Editing a nanobody against a YCII-related protein

The target is a YCII-related domain-containing protein from Spirosoma, possibly just one domain of it.

Target sequence: MKYVIHAYDHPASLDRRMAVRPAHLDYVRQLKANGQFILGGALLDPDGQMIGSMLMLELESDEQLRQYLLTDPYIVERVWDRIDVKPFRQADV

Starting nanobody: QVQLVESGGGLVQAGGSLRLSCAASGRTFNIYYMGWFRQAPGKEREFVAVVRWSSEKTDYAHSVKGRFTISRDNAKNTVYLQMNSLKPEDTAVYYCAVALFIITYTLKFYWGQGTQVTVSS

This is the structural model for those sequences.
């Protein structure tokens, strides 16, 4: 199952985001190595400042989704305040 | 808003036991999971144990399976972490956390202030 994740940073958390970013990217590289990362990156405000994230993941079970939600450094280190997690079907184009 | 209050931390010798508790108050509807994370000095915060609120199923980090047990009191919105056979490697600040749905598909995370656990050899 594909999932689309939209994550929203805590207000005034840019310094924390930058400090945690190396751990987050290492974790995303592990997801990619396991075939679990499709794409993702930072969401920007109009001035180009990072204010959140978008990720698209390929997960085989609710357990894998739960492990993601327990493990991502941006969740665990409180960069993200809240996340929207939806199952996703890519259009056949 | 949700407030989380941890208690039960302290200093204990290796092989000993501690029991942590965390009470949630405020808007506590639609809990997805509630449980514990920890952060040792100079290390990243890591998952320890959670209970899934609707099913009561539990998840544990591999490093604590068989030694730690998470339980809940639904009437009090409280989780407990029984920590047995403690090792110096378990020394960390233990944080209570809850993830709850604020609307369909949207999770919000709340964190406690943490309680220190120190395991001496």
């Amino acid at each position: 199952m594909k999932y689309v994740i939209h994550a929203y940073d805590h207000p005034a958390s840019l310094d924390r985001r930058m400090a945690v970013r190396p751990a987050h990217l290492d974790y995303v590289r592990q997801l990619k190595a396991n075939g679990q990362f499709i794409l993702g990156g930072a969401l920007l405000d109009p001035d180009g400042q990072m204010i959140g994230s978008m990720l698209m993941l390929e997960l085989e079970s609710d357990e894998q989704l739960r492990q993601y939600l327990l493990t991502d450094p941006y969740i665990v280190e409180r960069v993200w305040d809240r996340i929207d997690v939806k199952p996703f079907r890519q259009a056949d184009v | 808003q949700v407030q989380l209050v941890e208690s039960g931390g302290g200093l204990v010798q290796a092989g000993g036991s501690l029991r942590l508790s965390c009470a949630a108050s405020g808007r506590t509807f639609n809990i997805y999971y509630m449980g514990w994370f920890r952060q040792a000095p100079g290390k990243e915060r890591e998952f320890v144990a959670v209970v899934r609120w609707s099913s009561e199923k539990t998840d544990y980090a591999h490093s604590v399976k068989g030694r730690f047990t998470i339980s809940r009191d639904n009437a009090k919105n409280t989780v407990y972490l029984q920590m047995n056979s403690l090792k110096p490697e378990d020394t960390a600040v233990y944080y209570c956390a809850v993830a709850l749905f604020i609307i369909t598909y949207t999770l919000k995370f709340y964190w406690g202030q943490g309680t220190q656990v120190t395991v001496s050899s």

Both chains are numbered sequentially. The site combines a helical surface, including target R66, L69, L70, I75 and V76, with a strand running from D81 to P87. All structures and effects on binding described here come from computation rather than experiment. Each variant edits the nanobody and is compared with the template, the best design so far.

1. Problem: F109 in CDR3 rests on target I75 and I83 and forms a backbone hydrogen bond with target D81. What does F109P do? Solution: It is predicted to be strongly deleterious, and no reliable binding pose emerges. Proline lacks both the aromatic ring and a backbone NH, so it probably compromises packing and strand pairing together.

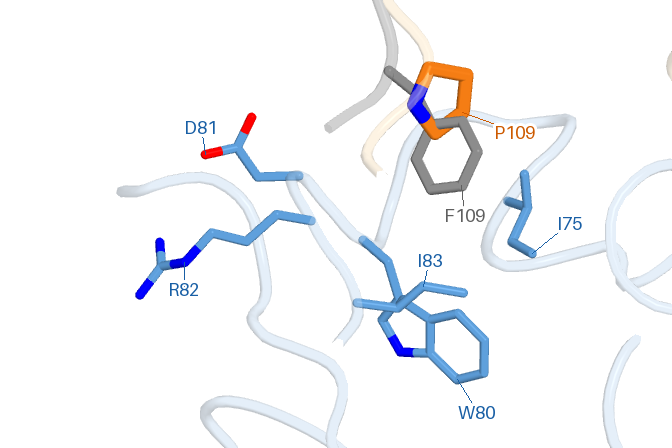
F109P overlaid on the earlier design's pose near target I75, D81 and I83, with the old side chain gray, the new one orange and target residues blue. Throughout, dashed lines are the polar contacts of just the one model drawn; the text goes by what most predictions agree on, which may be fewer bonds.

2. Problem: Y32 in CDR1 lies against target L69. How does Y32W fare? Solution: The modelled interface deteriorates sharply, leaving the nanobody's placement uncertain. The larger indole may not fit here, though there is no dependable structure to confirm that.

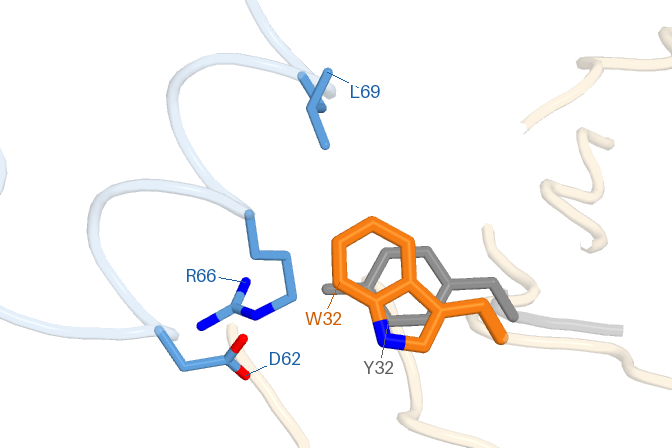
Y32W with target D62, R66 and L69.

3. Problem: T104 in CDR3 only grazes target D84. What follows from T104P? Solution: Predicted affinity is higher, and this variant becomes the template. Proline also just brushes D84, so contacts do not explain the gain. It may stiffen the loop in a shape suited to binding.

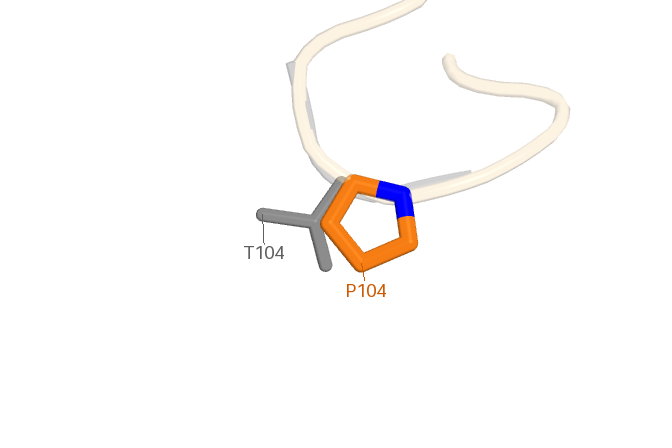
T104P, with no target residue close enough to draw.

4. Problem: In this template, L107 in CDR3 makes a backbone hydrogen bond with target I83. What is the effect of L107I? Solution: The variant is expected to be a weaker binder and is set aside. The bond persists, while nanobody D59 now lies near the similarly charged target E63. That repulsion might contribute, but its link to the edit is unclear.

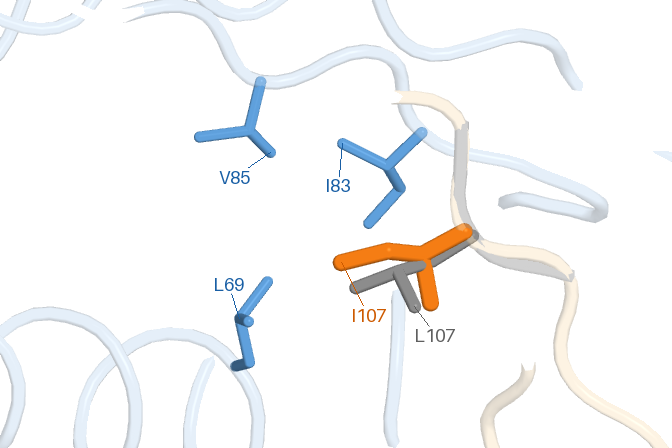
L107I with target L69, I83 and V85.

5. Problem: E56 in CDR2 has no lasting contact with the target. Does E56G matter? Solution: It is predicted to impair binding, so E56 stays. Glycine makes no steady contact either, which suggests an indirect cause such as a more flexible loop.

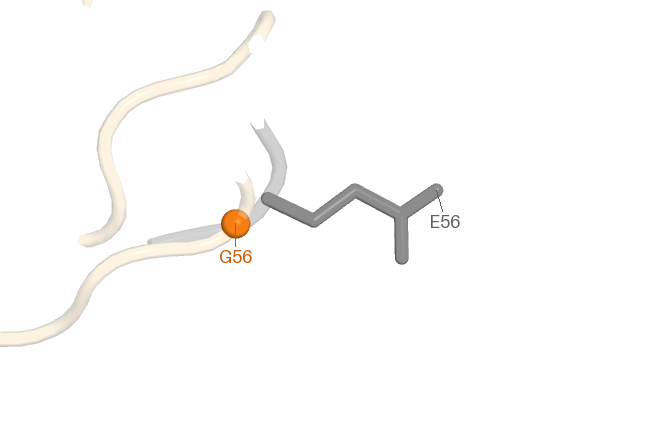
E56G, with no target residue close enough to draw.

6. Problem: In CDR3, T106 touches target R82 and hydrogen-bonds to target D84, while L107 pairs with the backbone of target I83. What about T106R/L107W? Solution: Predicted affinity is far lower, and the complex cannot be modelled with confidence. Two bulky side chains may crowd the paired strands, but their separate effects are unknown.

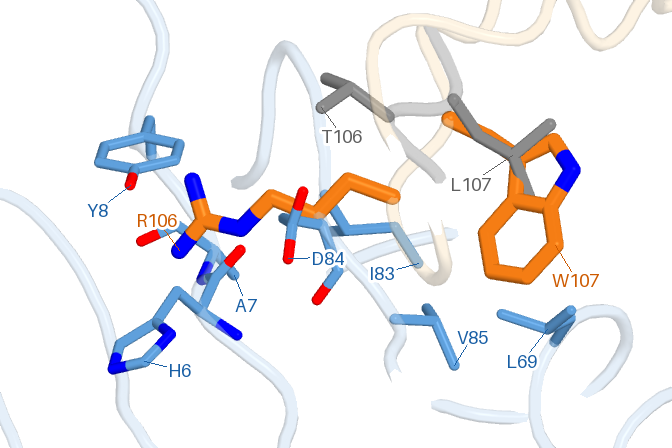
T106R/L107W overlaid on the earlier design's pose, with target residues including L69, I83, D84 and V85.

7. Problem: Neither S55 in CDR2 nor A99 in CDR3 consistently touches the target. How does S55D/A99F compare? Solution: The modelled interface improves, and both edits enter the template. D55 makes no steady contact, but F99 settles against target L69 and I75, and F109 gains target W80. Nanobody Y33 trades target L70 for R66, against which nanobody R52 stops packing, and nanobody K57 approaches that same positive charge. Added hydrophobic packing is a plausible explanation, although neither edit is tested alone.

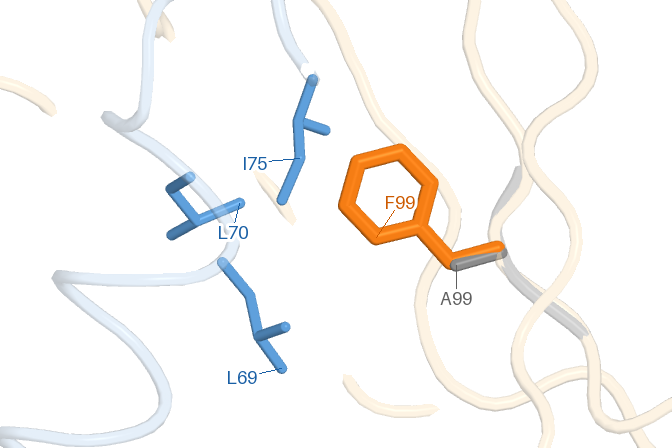
A99F with target L69, L70 and I75.

8. Problem: L107 now touches target L69 as well as pairing with I83. Its neighbour K108 forms a salt bridge with target D81 and leans on target R82. What does L107Y/K108T do? Solution: The pair is predicted to be highly deleterious, with no trustworthy pose. Threonine cannot keep the salt bridge, and tyrosine adds bulk beside the strand. Either could be responsible.

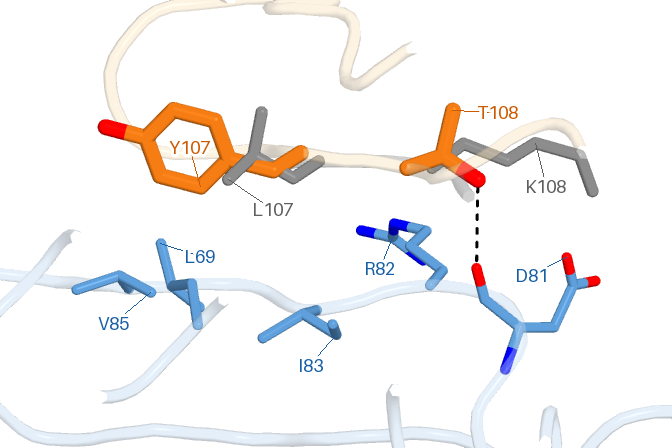
L107Y/K108T with target L69, D81, R82, I83 and V85.

9. Problem: D59 in CDR2 lies against target R66 and forms a salt bridge with it. Y105 in CDR3 bonds to the backbone of target V85 and covers K86 and P87. What comes of D59S/Y105R? Solution: A much weaker binder is expected. S59 loses R66, while R105 keeps the backbone bond and P87 but loses K86. T106 also stops packing against target R82. The broken salt bridge and a positive charge placed near K86 may both contribute.

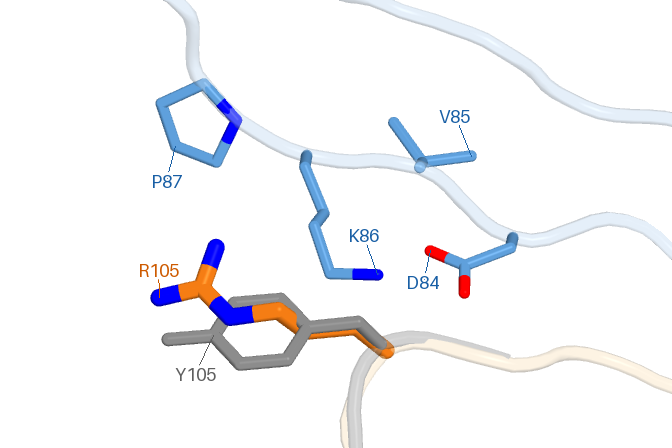
Y105R with target D84, V85, K86 and P87.

10. Problem: L107 contacts target L69 and the I83 backbone. What happens with L107Y alone? Solution: It is predicted to impair binding severely. Tyrosine keeps both contacts and adds target V85, and nanobody K57 gains a salt bridge with target E63. However, F99 shifts from target I75 to L70, Y105 loses target K86, and K108 loses target R82. The ring seems to unsettle its neighbours, and it could account for variant 8 without K108T.

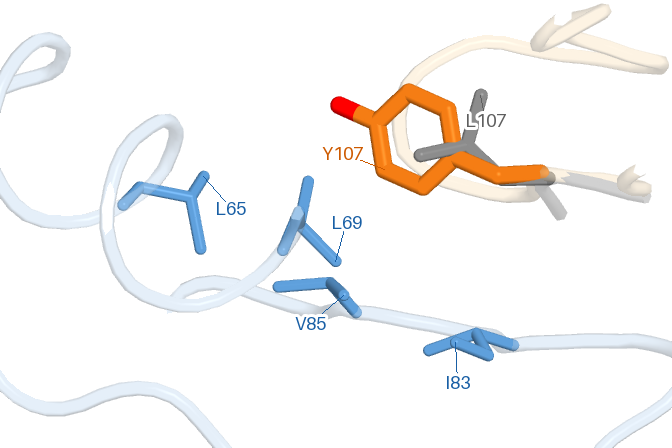
L107Y with target L65, L69, I83 and V85.

11. Problem: With S55D/A99F now in the template, L107 touches target L69 and pairs with I83. How does L107I fare in this setting? Solution: The edit is predicted to be beneficial and is carried forward. Isoleucine makes the same contacts, so these do not explain the reversal from variant 4. Perhaps its branched shape fits better once F99 also sits against L69.

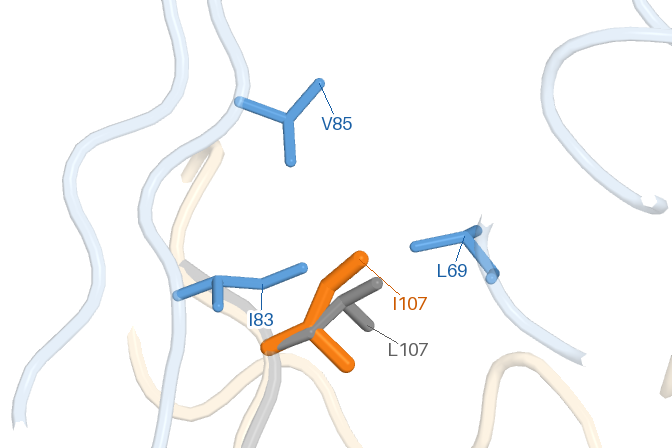
L107I with target L69, I83 and V85.

12. Problem: V50 in CDR2 rests on target L70. What is the result of V50D? Solution: Predicted affinity falls steeply, and no convincing pose is found. Burying a carboxylate against leucine would strip away its water without supplying a polar partner, the likely cost here.

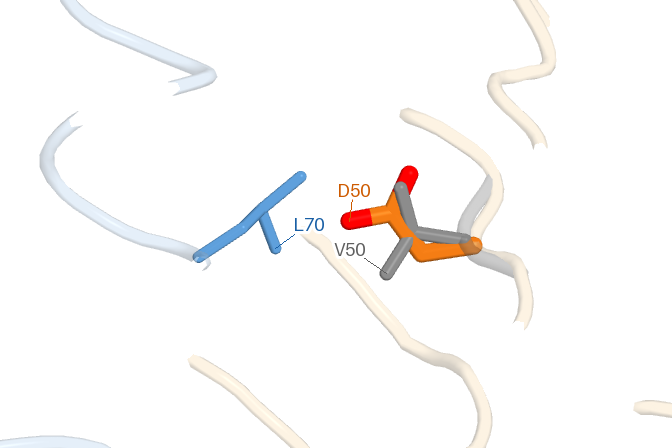
V50D overlaid on the earlier design's pose beside target L70.

13. Problem: Y105 covers target V85, K86 and P87, and F109 contacts target I75 and W80 through I83. Each also makes a backbone hydrogen bond. What does Y105G/F109P do? Solution: The modelled interface deteriorates. G105 keeps only its bond to V85, and P109 keeps only packing against I83. T106 gains packing on target D84, but F99 loses target L69 and K108 loses target R82. Removing both rings and the D81 backbone bond probably explains the decline, though not why it is milder than in variant 1.

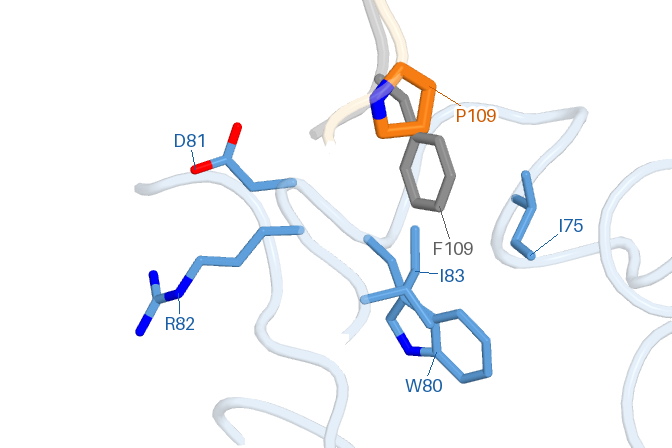
F109P with target I75, W80, D81, R82 and I83.

14. Problem: F109 nestles among target I75, W80 and I83 while bonding to the D81 backbone. How does F109R compare? Solution: This variant is expected to be a far weaker binder, and its pose is unresolved. Arginine retains a backbone NH, so the loss suggests that the side chain matters too, with a charge poorly suited to this largely hydrophobic spot.

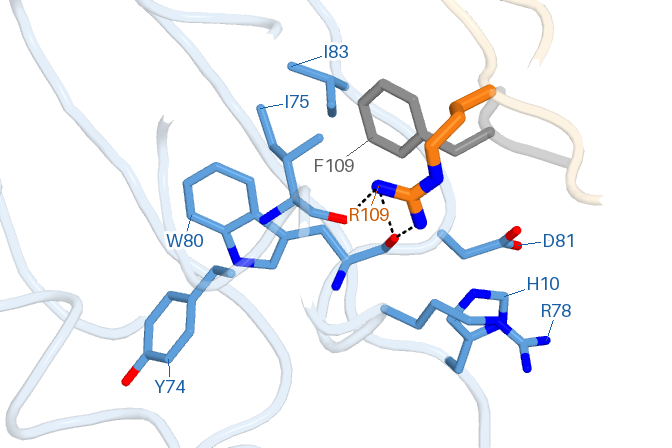
F109R with target residues including I75, R78, W80, D81 and I83.

15. Problem: W53 in CDR2 has no persistent target contact, whereas F109 touches target I75 and W80 through I83. What follows from W53F/F109P? Solution: The combination is predicted to impair binding greatly. The nanobody shifts, F53 still has no steady contact, and P109 merely skims I75. V50 loses target L70, and K108 loses target R82. F109P is the likelier cause given variant 1, although W53F is not tested separately.

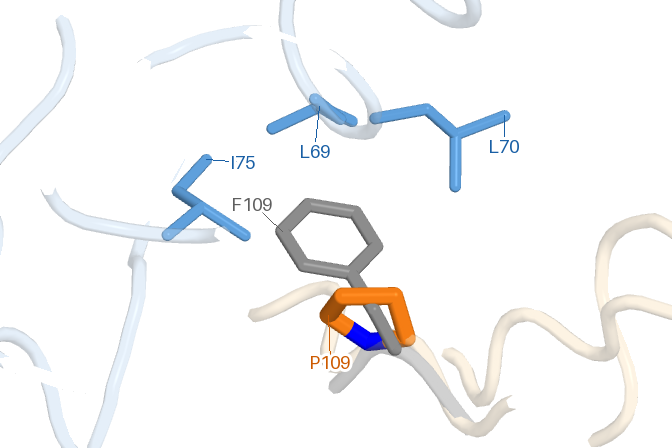
F109P with the old binder overlaid on the new pose, near target L69, L70 and I75.

16. Problem: Y105 bonds to the backbone of target V85 and lies across V85, K86 and P87. What does Y105F change? Solution: It is predicted to be neutral, and the template is unchanged. Phenylalanine keeps the backbone bond and covers K86 and P87, though it no longer packs on V85. The hydroxyl appears dispensable.

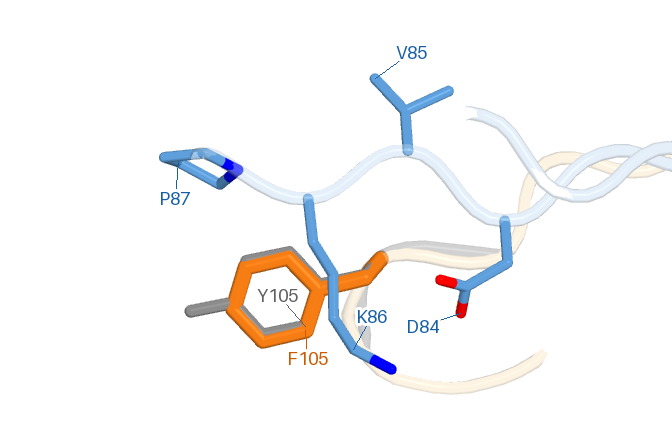
Y105F with target D84, V85, K86 and P87.

The best design overall is variant 11, carrying S55D/A99F/T104P/L107I. Its modelled interface is confident, and its predicted affinity is much higher than that of the starting nanobody.

Final sequence: QVQLVESGGGLVQAGGSLRLSCAASGRTFNIYYMGWFRQAPGKEREFVAVVRWSDEKTDYAHSVKGRFTISRDNAKNTVYLQMNSLKPEDTAVYYCAVFLFIIPYTIKFYWGQGTQVTVSS

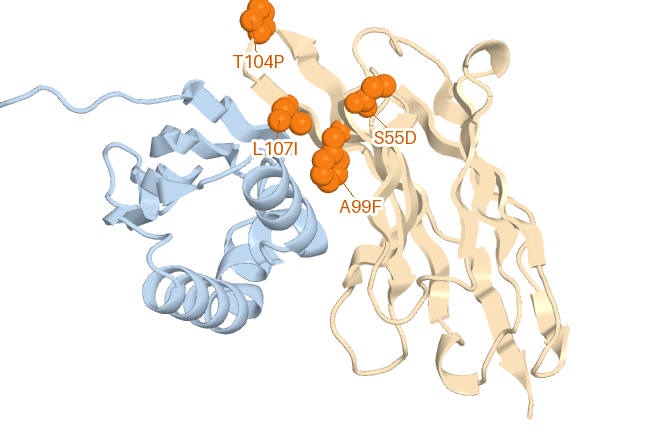
The final complex, with the target pale blue, the binder pale orange and side chains that differ from the start as orange spheres.

The predictions favor a CDR3 that pairs with the target strand, with nanobody positions 105, 107 and 109 bonding to the backbones of target V85, I83 and D81. They favor an aromatic ring at 105 over target K86 and P87, and phenylalanine at 109 against target I75, W80 and I83. Position 107 suits an aliphatic side chain, with isoleucine preferred only in the template containing S55D/A99F. Proline is favored at 104.

On the helical surface, the best model sets F99 against target L69 and I75, and nanobody F37, F47, V50 and W111 against the patch formed by target L70 and V76. It also keeps three polar pairs, each tested only in combined edits: nanobody D59 with target R66, T106 with target D84, and K108 with target D81. The predictions disfavor proline or arginine at 109, large rings at 107, aspartate at 50, tryptophan at 32 and glycine at 56.